The starting design was a 68-residue helical minibinder with no well-defined position on its target, a bacterial aminoglycoside nucleotidyltransferase.

Target sequence: MKSEDVLQIVTWLERAEIPVWLDGGWGVDALLSQQTRSHSDLDLVVRLEDAGQIEQTLAIYQFAIILNELPTRFVMKDANCRSVDFHTVQQDSSGQLIQVLQDGSPFHYPQDSLAGQGRIDSNVISCITPEAQMLCHTGYNPQAKDIHDVRLLQQYFNLPLPEEYVGVVTGSE

Starting design: MRLRLAAGQSFLQFVYDIRRYAKENGISAIAALREVFGDMSVEDFLDSPAVAEQSRSGRREISELLNQ

The two are predicted to dock like this:
């Protein structure tokens, strides 16, 4: 996935009036305003209510759903192996931002998580916040790309390391 | 119930089936995982290529399932 692919896909969705927020590795690099590593996929946070319209919009450009884990997420892929991982969000009955997991339990995003802003090339783009990114890197065994992204989040935004990354970031680069 | 990945079933959905099987049969989630994937530690499973290919949310869900 190249930066021009990211911009093209985001542009198609925004022209359809579908708000999207960069997540994942492209989201981290956008927050830093530079590409720090290669990315195979694009991760986007989207509203669950927009899932049908997202599918219809991207079907025009030869994307099809290849994985359906709704309400949690879905993956669309085009004929050129461009893959987009859509993570859905909604508000619960108390107005909190959540992603509903496969067992029906909520993953809670911090309230301001959709307020992030970054750049891909020279283009301003909506992102999840650095704090939301850091939270999204918790709760599982880190891999090399997770360690890379967490180190950058700590350094550029002065965020505390999650427990999973203490000693891993400092001792085993 | 035989624990096999069905056509069109995601790996995460399969792990949920394994946990459900474990609950129904009164065995631990790791014991049920071992019936499907062979003898391994929880850490080895969580570091496996199959788990590594999942999204961050999927890896978190799998990790949480094994800590229950």
């Amino acid at each position: 996935m190249k930066s021009e692919d990211v911009l093209q896909i985001v542009t198609w969705l925004e022209r359809a009036e579908i708000p999207v927020w960069l997540d994942g590795g492209w989201g981290v690099d956008a927050l830093l305003s530079q590409q720090t590593r290669s990315h195979s996929d694009l991760d986007l946070v989207v509203r669950l209510e927009d899932a049908g319209q997202i599918e219809q919009t991207l079907a025009i450009y030869q994307f099809a759903i290849i994985l359906n884990e709704l309400p949690t997420r879905f993956v669309m892929k085009d004929a050129n192996c461009r893959s987009v991982d859509f993570h859905t969000v909604q508000q619960d009955s108390s107005g909190q931002l959540i992603q509903v997991l496969q067992d029906g339990s909520p993953f809670h995003y911090p309230q301001d998580s959709l307020a992030g802003q970054g750049r891909i090339d020279s283009n301003v783009i909506s992102c999840i916040t650095p704090e939301a990114q850091m939270l999204c890197h918790t709760g599982y065994n880190p891999q090399a790309k997770d360690i890379h992204d967490v180190r950058l989040l700590q350094q550029y935004f002065n965020l505390p390391l999650p427990e999973e990354y203490v000693g891993v970031v400092t001792g085993s680069e | 119930m035989r624990l096999r990945l069905a056509a069109g079933q995601s790996f995460l959905q399969f792990v949920y089936d394994i946990r459900r099987y474990a609950k129904e049969n009164g065995i631990s989630a790791i014991a049920a995982l071992r019936e499907v994937f062979g003898d391994m530690s929880v850490e080895d499973f969580l570091d496996s290529p199959a788990v590594a290919e999942q999204s961050r949310s999927g890896r978190r869900e799998i990790s949480e399932l094994l800590n229950q």

Every structure and every change in binding described here was predicted by computation, and none was measured. Each candidate carried mutations in the binder and was compared with the working design, the best one up to that point.

## Candidate 1: Gln13, Ala52 and Gln54

Gln13→Ile, Ala52→Leu and Gln54→Val put branched hydrophobic side chains into helix 1, helix 4 and a loop. The original residues had no assignable contacts. Predicted binding showed a loss relative to the working design. The binder's placement stayed uncertain, and no one mutation could be blamed.

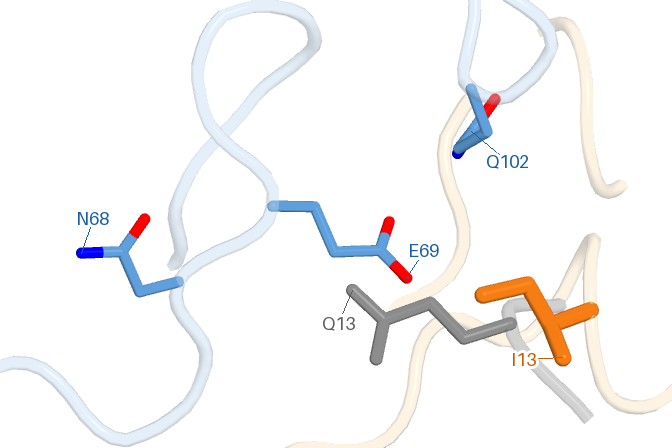
Gln13→Ile with target Asn68, Glu69 and Gln102, showing the old side chain in gray, the new one in orange and the target's residues in blue. In every panel, a dashed line is a polar contact in that particular model; the text follows the consensus of the predictions, so the two can differ.

## Candidate 2: Gln54→Ala

Gln54→Ala alone trimmed the loop glutamine, whose partners were unknown, to a methyl group. The predicted call was reduced binding. There was no dependable model of the interface to explain why.

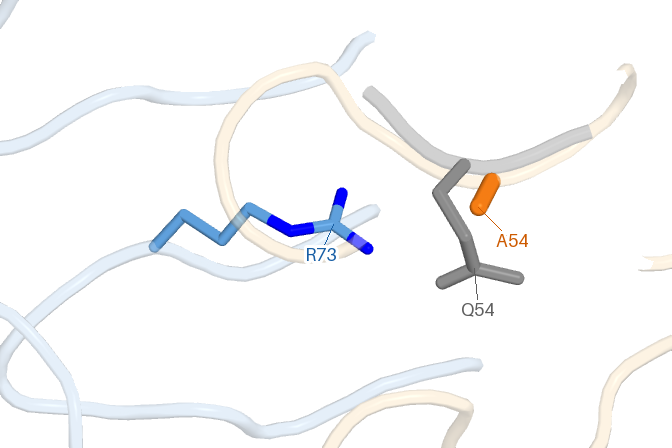
Gln54→Ala with target Arg73.

## Candidate 3: Met40, Asp47 and Ser57

Met40→Asp added a charge to a loop, Asp47→Asn removed one from helix 3, and Ser57→Ala took a hydroxyl from helix 5. None of these sites had established contacts. With all three mutations, the complex was expected to be less stable. The binder again failed to settle, leaving the cause open.

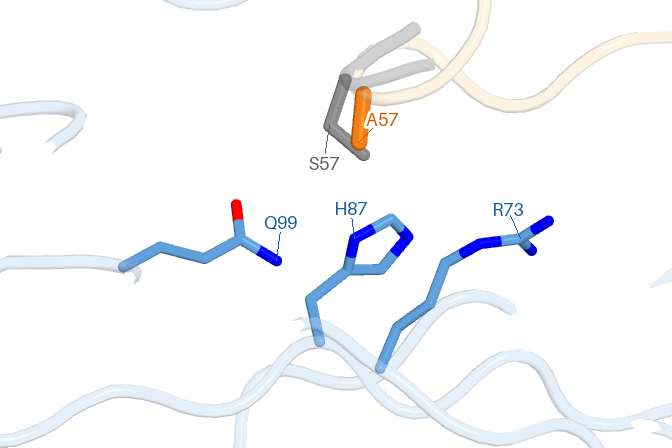
Ser57→Ala with target Arg73, His87 and Gln99.

## Candidate 4: Leu12→His

Leu12→His replaced a hydrophobic helix 1 residue, with no known partner, by a polar ring. Modelled binding fell below that of the working design. Hydrophobic packing may have been lost, though no reliable contacts were available to show it.

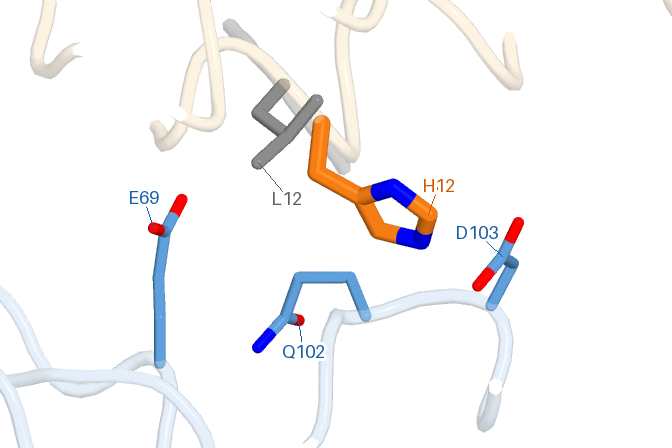
Leu12→His with target Glu69, Gln102 and Asp103.

## Candidate 5: Gln54→Asp

Gln54→Asp made the loop residue, still without defined contacts, shorter and acidic. The prediction was weaker binding, with the placement unresolved. Since alanine had also lost ground, glutamine's length or amide group may have been useful.

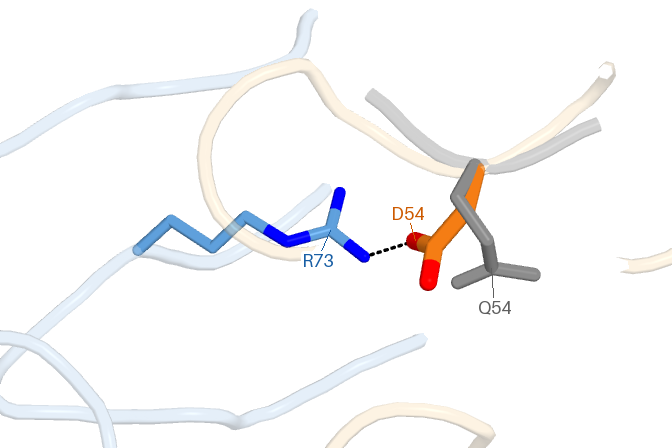
Gln54→Asp with target Arg73.

## Candidate 6: Arg56→Val

Arg56→Val exchanged a long, positive side chain in helix 5 for a short, branched one. What the arginine touched in the starting design was unclear. The complex was computed to be less stable and still had no settled arrangement. Valine's short reach or its poorer fit in helices could have contributed.

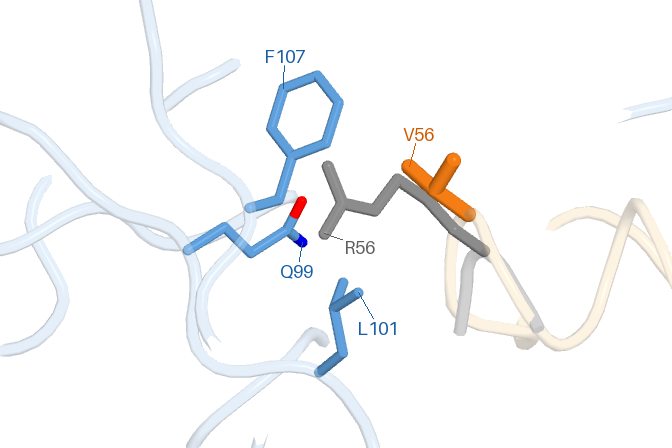
Arg56→Val with target Gln99, Leu101 and Phe107, with the old binder overlaid on the new pose.

## Candidate 7: Gly58→Ser

Gly58→Ser added a small side chain to helix 5, where glycine had no identifiable contacts. The result was a large gain in predicted binding, and this candidate became the working design.

The binder now took a definite position, with Ser58 just grazing target Glu69 and Arg73. Such light contact seemed too little to explain the gain. Glycine makes helices flexible, so serine may have steadied helix 5 while remaining small enough to fit.

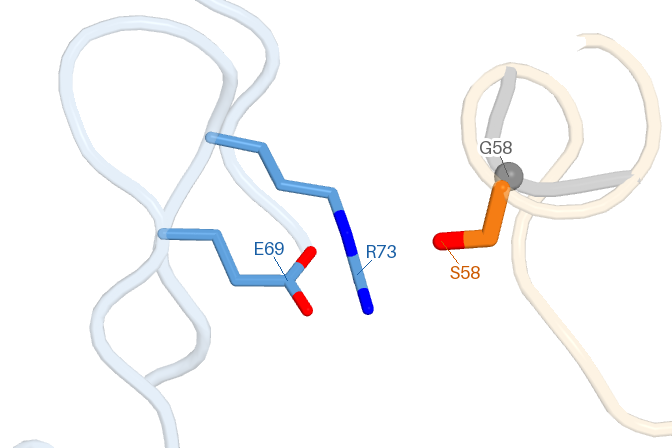
Gly58→Ser with target Glu69 and Arg73.

## Candidate 8: Leu5, Arg20 and Ser58

Leu5→Arg in a loop and Arg20→Ile in helix 1 altered residues with no lasting target contact, while Ser58→Glu replaced the serine beside target Glu69 and Arg73. The predicted call was sharply reduced binding.

Arg5 and Ile20 stayed off the interface. Glu58 formed a salt bridge with target Arg73 but also pressed against the negatively charged Glu69. Binder Arg60 gained a hydrogen bond to the backbone of target Cys136 and contact with Gly139. Repulsion or crowding at position 58 may have outweighed these additions, although the other two mutations could also have done harm.

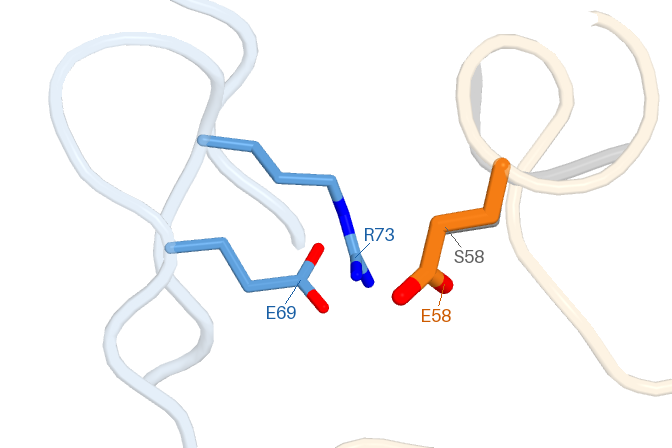
Ser58→Glu with target Glu69 and Arg73.

## Candidate 9: Glu43, Arg59 and Glu61

This candidate combined Glu43→Phe, Arg59→Val and Glu61→Asn. In helix 3, Glu43 had hydrogen-bonded to target Asn141. In helix 5, Arg59 had lain against target Tyr140 and formed a salt bridge with Asp146. Binder Glu61 had rested on target Leu101 and Gln102 and hydrogen-bonded to the backbone of Gln102 and Asp103, despite the latter's like charge.

With these mutations, the complex was expected to be far less stable. The binder lost its defined position, plausibly because several polar anchors went at once, though their separate contributions were unknown.

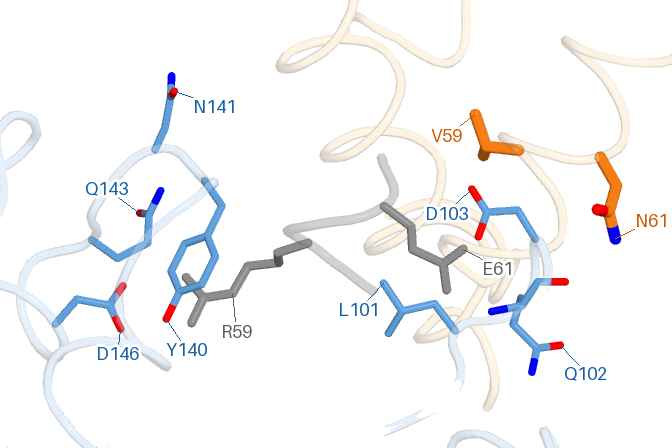
Glu61→Asn and Arg59→Val, overlaid on the earlier pose, with target residues including Leu101, Gln102, Asp103, Tyr140 and Asp146.

## Candidate 10: Ser58→Lys

Ser58→Lys put a long, positive side chain where serine had brushed target Glu69 and Arg73. Computed binding showed a large loss, and no clear placement survived. Lysine might have been repelled by Arg73, but together with the glutamate candidate, it suggested a site ill-suited to long side chains of either charge.

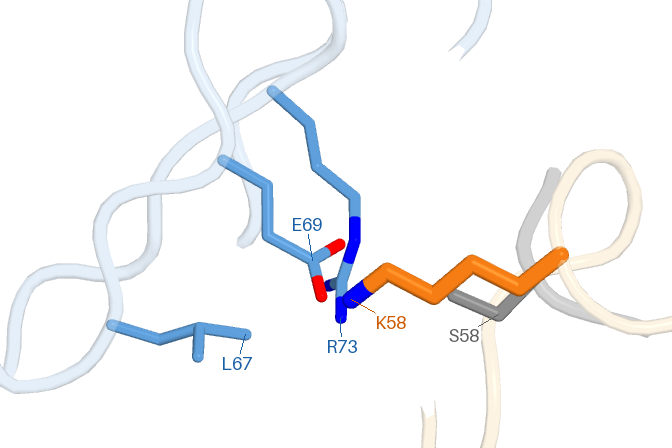
Ser58→Lys, overlaid on the earlier pose, with target Leu67, Glu69 and Arg73.

## Candidate 11: Ser57→Asn

Ser57→Asn enlarged a helix 5 residue that had lightly touched target Thr72, Arg73, His87, Gln99 and Leu101. The prediction was much weaker binding, and the binder could no longer be placed reliably. Surrounded so closely, serine probably occupied a space too tight for an amide.

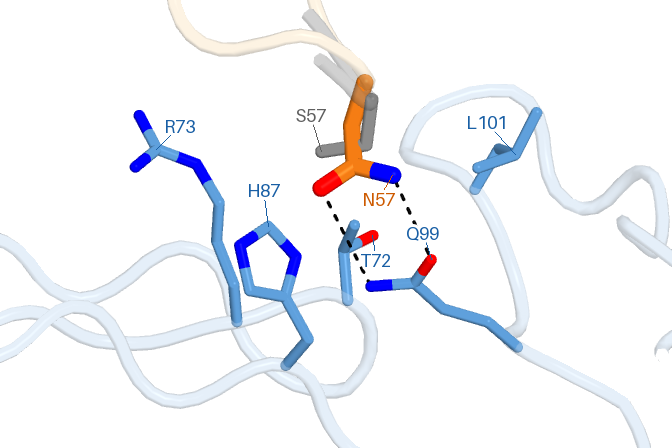
Ser57→Asn with target Thr72, Arg73, His87, Gln99 and Leu101.

## Candidate 12: Ser55→Gln

Ser55→Gln lengthened a loop residue that had nestled against target Arg73. With glutamine there, the modelled complex was far less stable and its arrangement became uncertain. The larger side chain may have kept the loop from approaching the target.

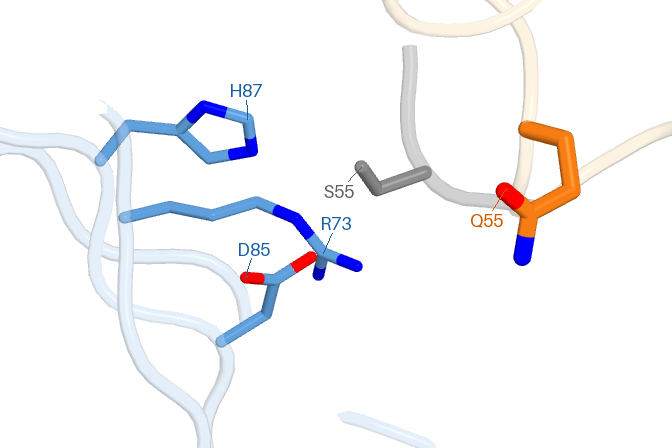
Ser55→Gln, overlaid on the earlier pose, with target Arg73, Asp85 and His87.

## Candidate 13: Asp47→Leu

Asp47→Leu changed a helix 3 residue that had both leaned on target Asn141 and hydrogen-bonded to it. Predicted binding was about level with the working design, and the mutation was not kept. Leucine preserved the packing without the hydrogen bond, suggesting that this bond added little or that nonpolar contact made up for it.

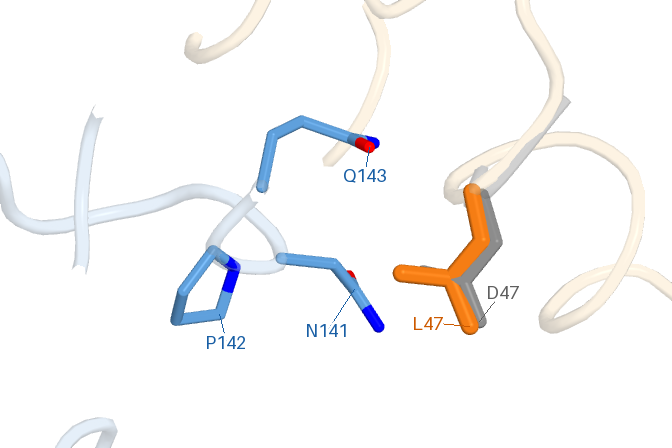
Asp47→Leu with target Asn141, Pro142 and Gln143.

## Candidate 14: Ala7, Gln13 and Val42

Ala7→Pro in a loop, Gln13→Ala in helix 1 and Val42→Ala in helix 3 all changed residues without persistent target contacts. The predicted call was enhanced binding, and all three joined Ser58 in the working design.

The new residues also stayed off the interface, so contacts did not explain the gain. Proline can stiffen a loop and alanine favors helices, so the fold may have become steadier, but no single mutation could be credited.

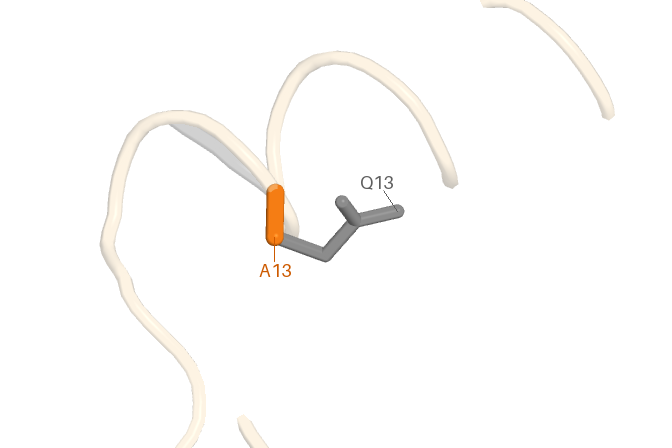
Gln13→Ala, with no target residue near enough to draw.

## Candidate 15: Ala29→Leu

Ala29→Leu enlarged a helix 2 residue that had no regular contact with the target. With leucine in place, the complex was expected to be more stable, and the mutation was carried forward.

Leu29 did not engage the target either. Elsewhere, binder Asp47 regained packing against target Asn141, while binder Tyr16 lost its contact with target Asp103. Leucine may have improved the binder's internal packing and shifted its seating a little.

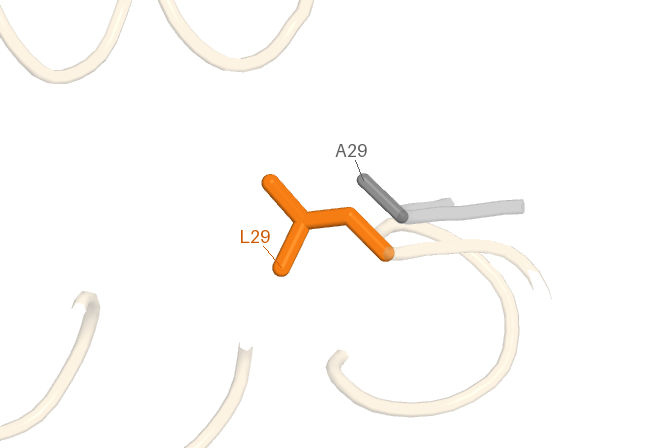
Ala29→Leu, with no target residue close enough to show.

## The best design and what the target wanted

Candidate 15 was the best overall, carrying Ala7→Pro, Gln13→Ala, Ala29→Leu, Val42→Ala and Gly58→Ser. Its predicted binding was far better than the starting design's, and its interface was modelled with confidence.

Final design: MRLRLAPGQSFLAFVYDIRRYAKENGISLIAALREVFGDMSAEDFLDSPAVAEQSRSSRREISELLNQ

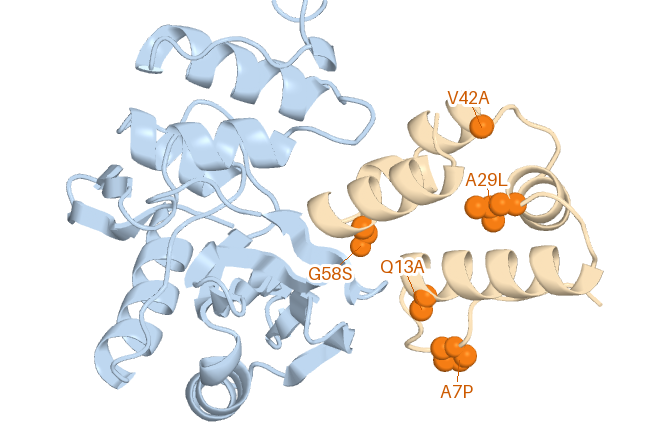
The whole final complex, with the target in pale blue, the binder in pale orange and the side chains that differ from the start as orange spheres.

The predictions favored an interface centered on helix 5, with long, charged side chains that both packed and made polar bonds. Binder Arg56 paired with target Asp23, hydrogen-bonded to Tyr109 and lay against His87, Cys136 and Tyr140. Binder Arg59 engaged target Tyr140, Asp146 and the Asn141 backbone, while binder Arg60 reached target Phe107 and the backbone of Leu135 and Thr138. Binder Glu61 held the target's backbone at Gln102 and Asp103.

Around this center, binder Ser10 met target Leu67 and Glu69, binder Leu12 rested on target Gln102, and binder Glu43 and Asp47 hydrogen-bonded to target Asn141, though leucine served about as well at position 47.

For this target, the predictions favored keeping the binder's arginines at 56, 59 and 60 and its glutamate at 61, with small serines at 55, 57 and 58 and mutations away from the interface that plausibly firmed up the fold. They disfavored glycine or long, charged residues at 58, larger amides at 55 and 57, and replacing the charged residues at 43, 59 and 61 together.